Engineer: The target is an archaeal protein with a thioredoxin-like fold, possibly one domain of a larger chain, and the binder is a nanobody.

Target sequence: MVLKSDRLFNSCKSMECRQKSRNERQAEVRIMTKKNANNNVLTVFTMPNCPNCPKVKEKCEEISKELGLEFKIVNIKEDPLEGLMYQVMETPSIALNDETLFFAENPSRAEIKKAIKMNLK

Starting nanobody: QVQLVESGGGLVQPRGSLRLSCAASGFPVSSRLMSWYRQAPGKEREMVSTILRRSGSTNYSDSVKGRFTISRDNAKNTVYLHMNSLKPEDTAVYYCNAGAGSSGPWGQGTQVTVSS

Folding the sequences together gives this model.
């Protein structure tokens, strides 16, 4: 079952729910929805035997939830054409939409968020 | 190997203008997101502008928006930063980069000094 949902709380699958007032939950949902109004997608490129890939995937998945972005992972050995389209030859690499932001890097969470926020469409 | 050489810095009076250049070799500037960073004394390096590879759309930090303009010339394989209405707080070493990465390698950059 495809589990993509803009709902993050209460009866939601995978919602990071907290016991909050109804107003606080509604405000958080509106903020996340507004931030991804243009359908931004965060992509992490991986391959087998990539020591830094697990950490970068974790950081980017957390950031995607925080910023309300669609999140996907591309294994460039399984999908080499996708890697070439993003000019990714080494991993981990991080892209926002069709633009690769970090080539073969393990940047800090702060660095990743700054690059994303500057380049949201 | 990717090489980026910044130039065009100098001493300028407040409210003055300056154009920085970033000559690239080893790749076409149109094939990657290109960016300008700056680092003032005692501060972390910060991204100030980007130009997207496909659309050519441009982005700016709040501190420079409306005053700086990034552009590129694919025939010269060069990226520019046109800086207007310069302020003393714009004093920094300016670097270009391919992508949004901050890990380098970083070259010498080009010094911009805005006098008081």
């Amino acid at each position: 079952m495809v589990l993509k949902s803009d709902r993050l709380f209460n009866s939601c699958k995978s919602m990071e729910c907290r016991q909050k007032s109804r107003n606080e939950r509604q405000a958080e949902v509106r903020i996340m929805t507004k931030k991804n109004a243009n359908n931004n997608v965060l992509t992490v490129f991986t391959m087998p035997n990539c020591p830094n890939c697990p950490k970068v995937k974790e950081k980017c998945e957390e950031i995607s939830k925080e910023l309300g972005l669609e999140f996907k992972i591309v294994n460039i050995k399984e999908d080499p054409l996708e890697g070439l389209m993003y000019q990714v030859m080494e991993t981990p690499s991080i892209a926002l939409n069709d633009e690769t932001l970090f080539f073969a890097e393990n940047p800090s969470r702060a660095e990743i968020k700054k690059a994303i926020k500057m380049n949201l469409k | 190997q990717v090489q980026l050489v910044e130039s065009g810095g100098g001493l300028v009076q407040p409210r003055g203008s300056l154009r920085l250049s970033c000559a690239a070799s080893g790749f076409p500037v149109s094939s990657r997101l290109m960016s300008w960073y700056r680092q003032a004394p005692g501060k972390e390096r910060e991204m100030v502008s980007t130009i997207l590879r496909r659309s050519g759309s441009t982005n700016y930090s709040d501190s420079v928006k409306g005053r700086f303009t990034i552009s590129r010339d694919n025939a010269k394989n060069t990226v520019y930063l046109h800086m207007n209405s310069l302020k003393p707080e714009d004093t920094a070493v300016y670097y270009c980069n391919a992508g949004a990465g901050s890990s380098g390698p970083w070259g010498q950059g080009t010094q911009v000094t805005v006098s008081s």

Where is the site?

Analyst: It centres on the target's strand from E99 to F103, flanked by D98, E105, the region around M85 and a helix bearing E111, A115, M118 and N119. Numbering is sequential along each chain, with no antibody scheme. Every structure and binding effect here is computed, not measured. Each variant is compared with the template, the best design so far.

Engineer: What does R32->K do in the nanobody's CDR1?

Analyst: It outperforms the starting design in silico and becomes the template. Lysine rests against target F103 as arginine does, and binder S103 gains contact with target E105. The positive charge stays, so the slimmer side chain may simply fit better.

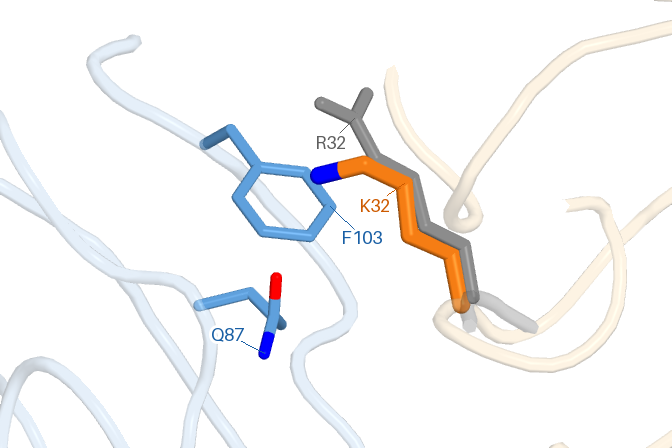
R32->K near target Q87 and F103, with the old side chain in gray, the new one in orange and target residues in blue. The close-ups each come from a single predicted structure, whose polar contacts are dashed; the text goes by what most predictions agree on, which may be fewer bonds.

Engineer: And A100->M, in CDR3?

Analyst: That is predicted to be very harmful. Methionine keeps the backbone hydrogen bonding and packing with target L101, and reaches target A115 and M118. But binder M47 loses target A115, and binder T50 loses its hydrogen bond and packing with target N119. The longer side chain seems to displace its neighbours.

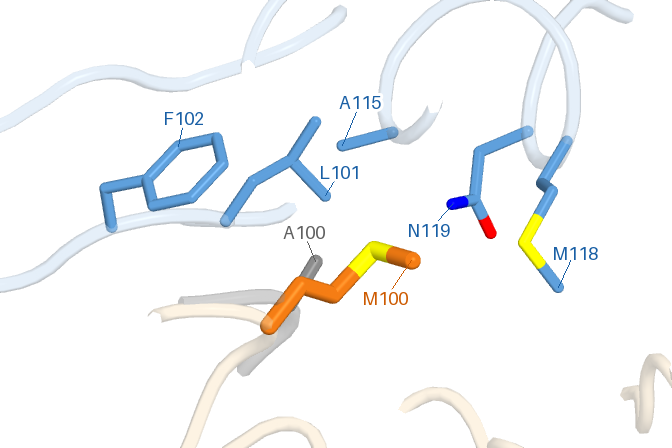
A100->M with target L101, F102, A115, M118 and N119.

Engineer: How does L33->Q fare in CDR1?

Analyst: It underperforms badly in silico. The leucine only grazes target E99, T100, L101 and N119, yet glutamine leaves the complex without a reliable pose. A nonpolar side chain here may help shape the binding surface.

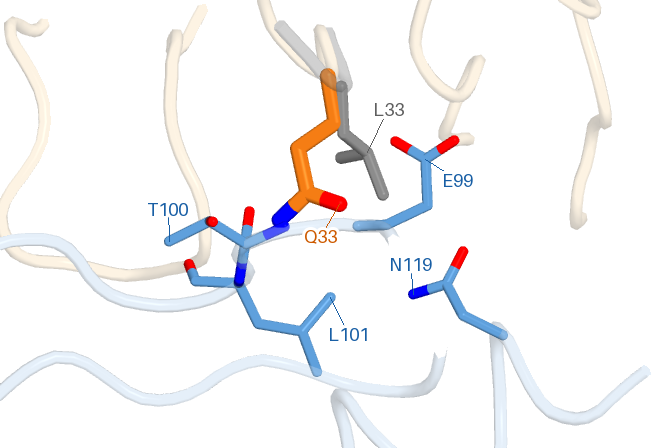
L33->Q laid onto the template's pose, with target E99, T100, L101 and N119.

Engineer: What about L52->R together with R53->H, in CDR2?

Analyst: The pair is predicted to be strongly harmful, and no dependable pose emerges. In the template, binder L52 lies against target E99, while binder R53 forms a salt bridge with E99 and hydrogen bonds to the backbone of target M85 and D98. Histidine is shorter and mostly uncharged, so it may not sustain that network, but neither mutation can be blamed individually.

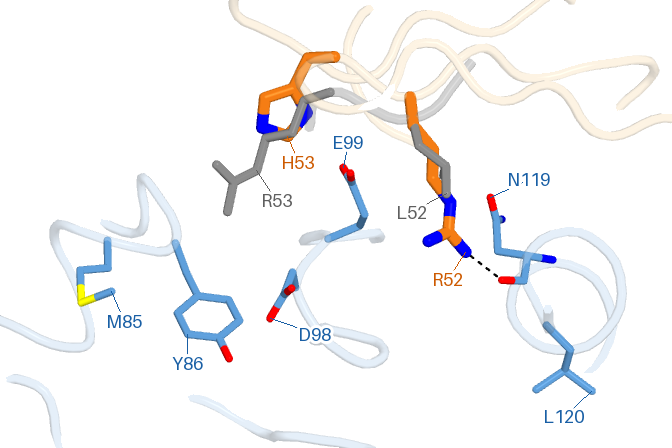
L52->R and R53->H with target M85, Y86, D98, E99, N119 and L120.

Engineer: What happens with N59->A, also in CDR2?

Analyst: This variant underperforms by a wide margin in silico, with its placement uncertain. The asparagine sits against target M118 and hydrogen bonds to target N119. Alanine has no amide to offer, which probably removes an anchor on the helix.

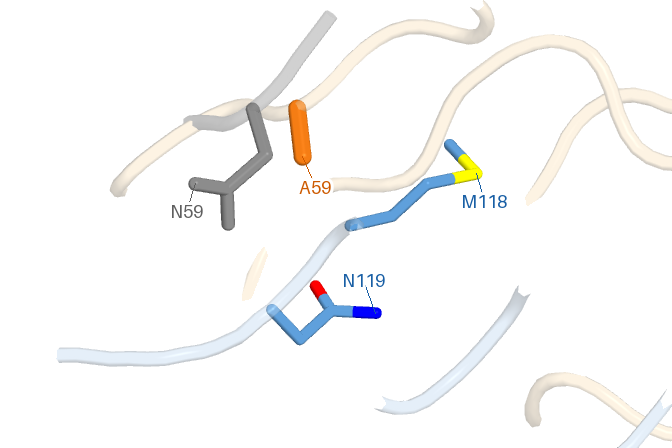
N59->A with target M118 and N119.

Engineer: And G101->L in CDR3?

Analyst: It is predicted to be very harmful, leaving no trustworthy pose. Binder G101 pairs backbone to backbone with target L101. Such a close approach may need glycine's flexibility or its lack of a side chain.

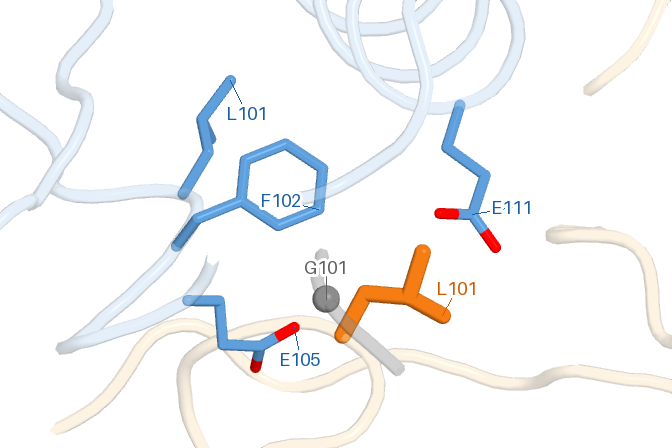
Binder G101->L with target L101, F102, E105 and E111.

Engineer: What does A100->V give?

Analyst: A variant that heavily underperforms in silico. Valine preserves both the backbone bonding and the packing with target L101, and adds contact with target F102. The contacts don't explain the drop, though branching close to the backbone could be awkward here.

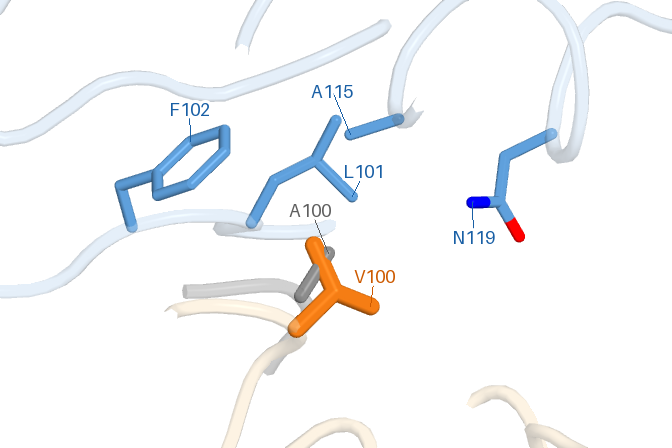
A100->V with target L101, F102, A115 and N119.

Engineer: How about L33->V?

Analyst: Valine is predicted to be harmful, though less so than glutamine. It packs against target E99 and L101, which leucine hardly reaches. Closer contact is evidently not enough, and leucine's shape may matter within the nanobody itself.

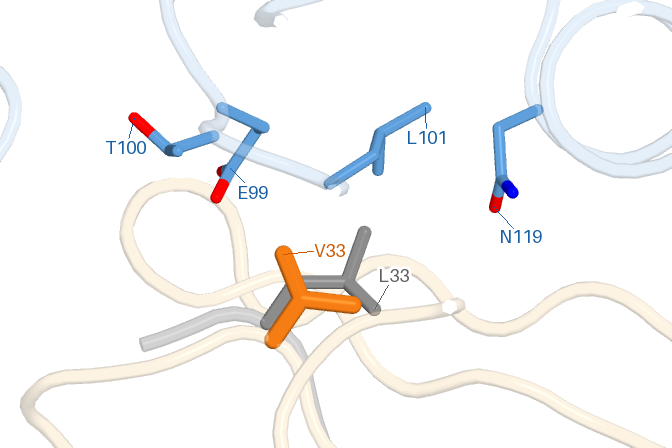
L33->V with target E99, T100, L101 and N119.

Engineer: And L33->F?

Analyst: It underperforms severely in silico. The ring meets target L101 and N119, but binder K32 leaves target F103, and binder R53 loses its hydrogen bonds to the backbone of target M85 and D98. The added bulk apparently shifts the neighbouring loops.

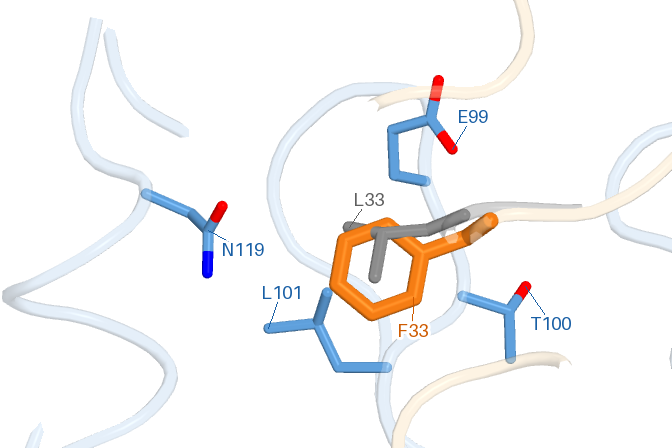
L33->F with target E99, T100, L101 and N119.

Engineer: What comes of R53->K in CDR2 with S103->N in CDR3?

Analyst: Together they are predicted to be very harmful. Lysine holds target D98 and E99 but loses the M85 backbone bond and the E99 salt bridge, perhaps because one amine cannot span as many partners as arginine's forked tip. Asparagine stays against target E105 with the backbone bond intact, but without serine's side-chain bond. Binder K32 also loses target F103. Each mutation's share is unclear.

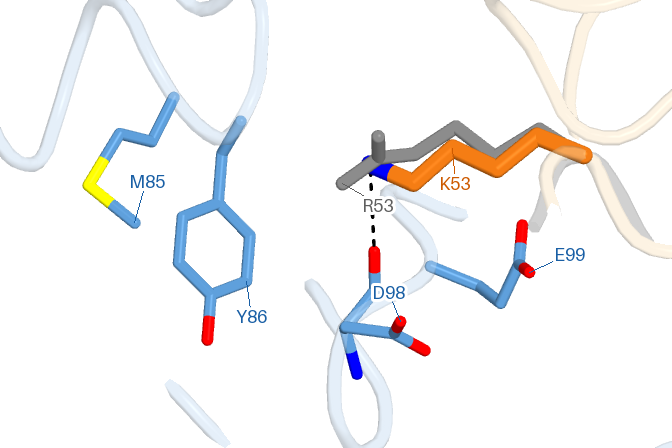
R53->K with target M85, Y86, D98 and E99.

Engineer: What about T50->S in CDR2 combined with G101->L?

Analyst: In silico the combination underperforms greatly, with no credible pose. In the template, binder T50 packs and hydrogen bonds with target N119, and binder G101 pairs with the target's strand. G101->L alone has the same effect, so this says little about serine.

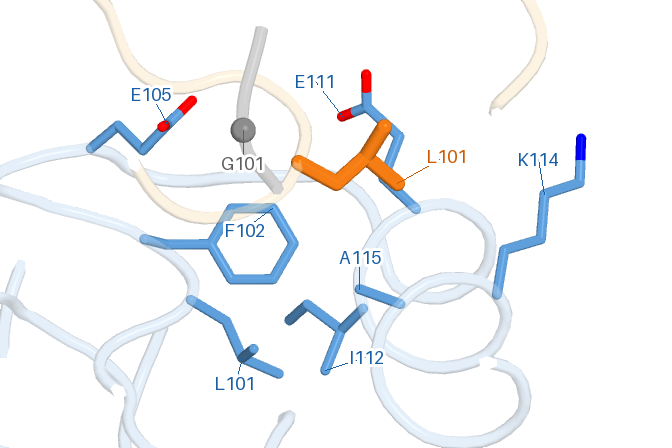
Binder G101->L laid onto the template's pose, with target L101, F102, E105, E111, I112, K114 and A115.

Engineer: And L52->K together with A100->M?

Analyst: This pair outperforms the template in silico, and both mutations carry forward. Lysine keeps leucine's contact with target E99, puts positive charge near that acid, and extends to target N119. Methionine again reaches target A115 and M118, and binder M47 and T50 lose the same contacts as before. Now, though, binder S31 and K32 meet target Q87, and binder N59 bonds to the backbone of target M118.

Since A100->M alone underperforms, lysine may compensate by taking over at target N119. No variant isolates L52->K, so the credit belongs to the pair.

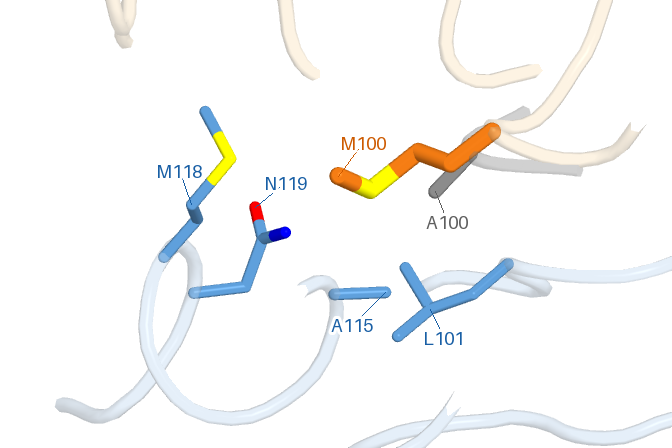
A100->M with target L101, A115, M118 and N119.

Engineer: What does L33->R do on this template?

Analyst: It is predicted to be highly harmful. Binder L33 now rests on target E99, but with arginine the pose becomes unreliable. Despite the nearby acid, the spot seems ill suited to a long, charged side chain.

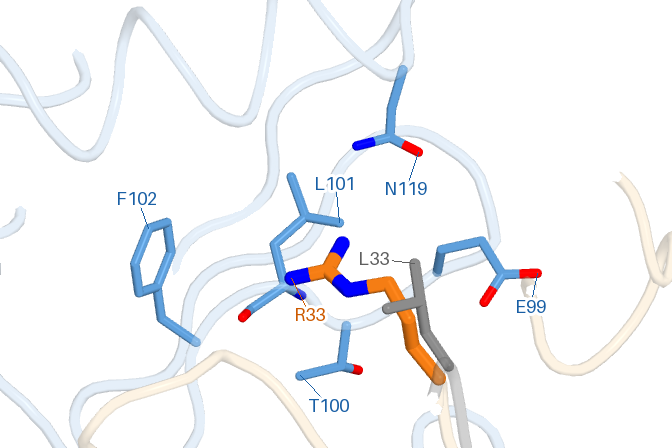
L33->R laid onto the template's pose, with target E99, T100, L101, F102 and N119.

Engineer: How does S103->L fare?

Analyst: It underperforms sharply in silico. Binder S103 hydrogen bonds to the backbone of target F103, and to target E105 through both side chain and backbone. Leucine loses those bonds and only brushes E105, while binder M100 loses target M118. A bulky, greasy group probably disturbs the loop at this polar edge.

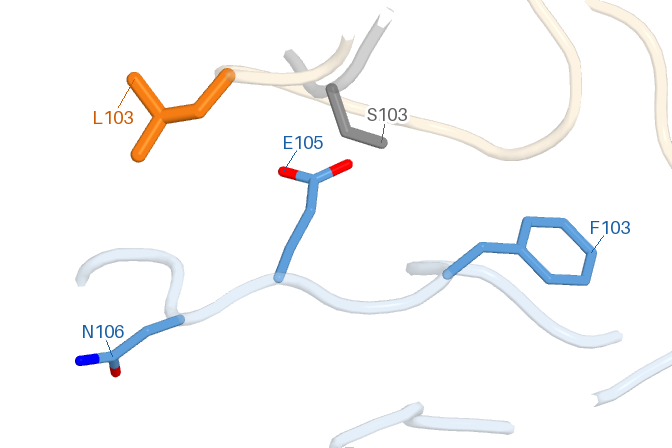
Binder S103->L with target F103, E105 and N106.

Engineer: And S103->G?

Analyst: That mutation is predicted to be harmless, performing about the same, so the template keeps serine. Glycine retains only the backbone bond to target E105. This suggests that staying small and close matters more than serine's hydroxyl.

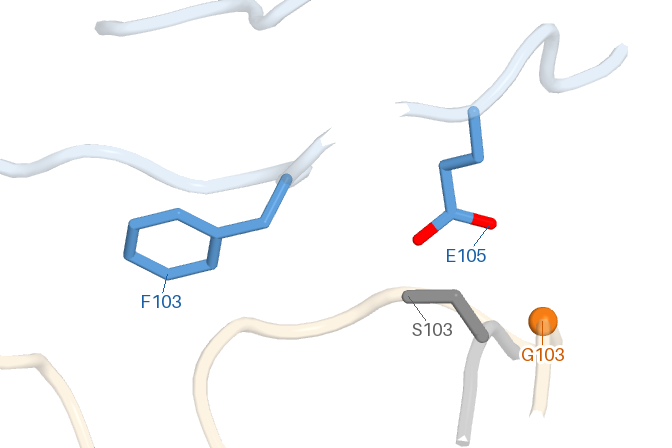
Binder S103->G with target F103 and E105.

Engineer: What about R53->W?

Analyst: The variant underperforms drastically in silico and has no convincing pose. Tryptophan is rigid and uncharged, and probably cannot reproduce arginine's bonds to the backbone of target M85 and D98, or suit the acidic surface around target E99.

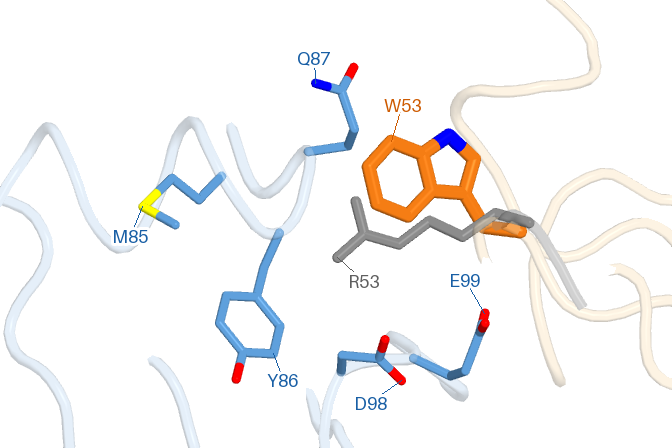
R53->W laid onto the template's pose, with target M85, Y86, Q87, D98 and E99.

Engineer: What happens with L33->N?

Analyst: Asparagine is predicted to be very harmful. Leucine's contact with target E99 gives way to an uncertain pose. The two side chains are close in size, which points to leucine's nonpolar character mattering as well as its shape.

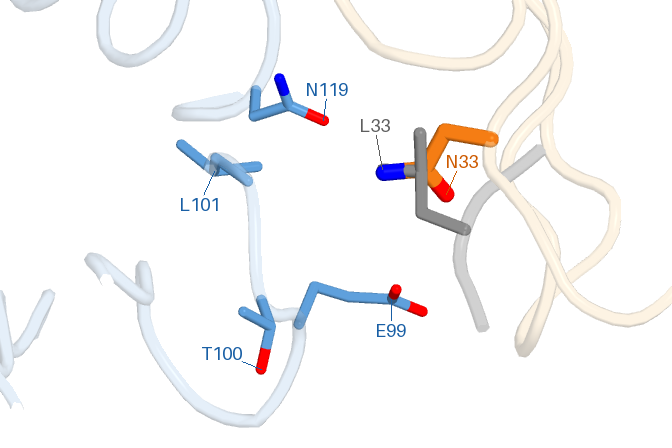
L33->N with target E99, T100, L101 and N119.

Engineer: And S102->R in CDR3?

Analyst: It is predicted to be helpful and joins the template. Arginine gives up serine's side-chain bond to target E105, keeps the backbone one, and forms a salt bridge with target E111. Binder N59 also gains packing on target M118. Length and positive charge plausibly suit this pair of acids.

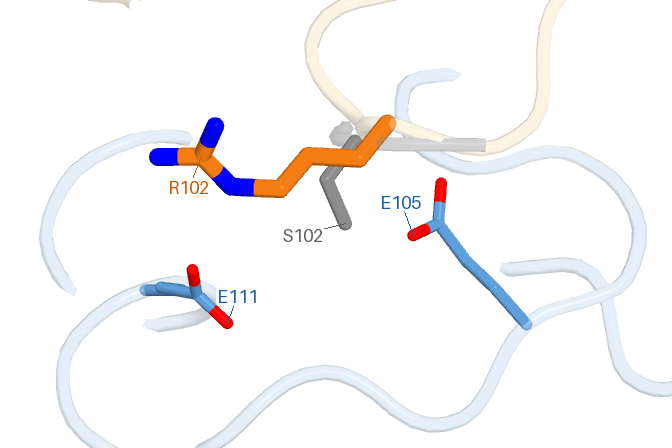
Binder S102->R with target E105 and E111.

Engineer: Which design is best overall?

Analyst: The one carrying R32->K, L52->K, A100->M and S102->R. It far outperforms the starting nanobody in silico, and its interface is predicted with confidence.

Final sequence: QVQLVESGGGLVQPRGSLRLSCAASGFPVSSKLMSWYRQAPGKEREMVSTIKRRSGSTNYSDSVKGRFTISRDNAKNTVYLHMNSLKPEDTAVYYCNAGMGRSGPWGQGTQVTVSS

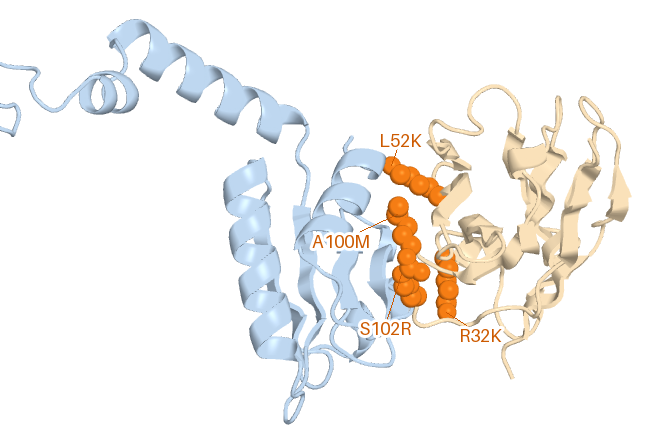
The whole final complex, with the target in pale blue, the binder in pale orange and side chains that differ from the start as orange spheres.

Engineer: So what does this target want from a binder?

Analyst: The predictions favor backbone pairing with the target's strand at L101, with positive side chains on either flank. On one side, binder K52, R53 and R54 meet target D98 and E99, and R53 also bonds to the backbone of target M85. On the other, binder R102 reaches target E111. Binder K32 covers target Q87 and F103.

Along the target's helix, they favor binder N59's amide at M118 and binder M100's flexible, nonpolar chain on A115 and M118, though methionine succeeds only alongside K52. Elsewhere in the binder, they favor leucine at 33, glycine at 101, and serine or glycine at 103.

The binder changes to avoid are polar, charged or differently shaped residues at 33, replacing R53, trimming N59 to alanine, valine at 100, and bulk at 101 or 103. Added contact alone is a poor guide, since several variants touch more of the target at the mutated position and still underperform in silico.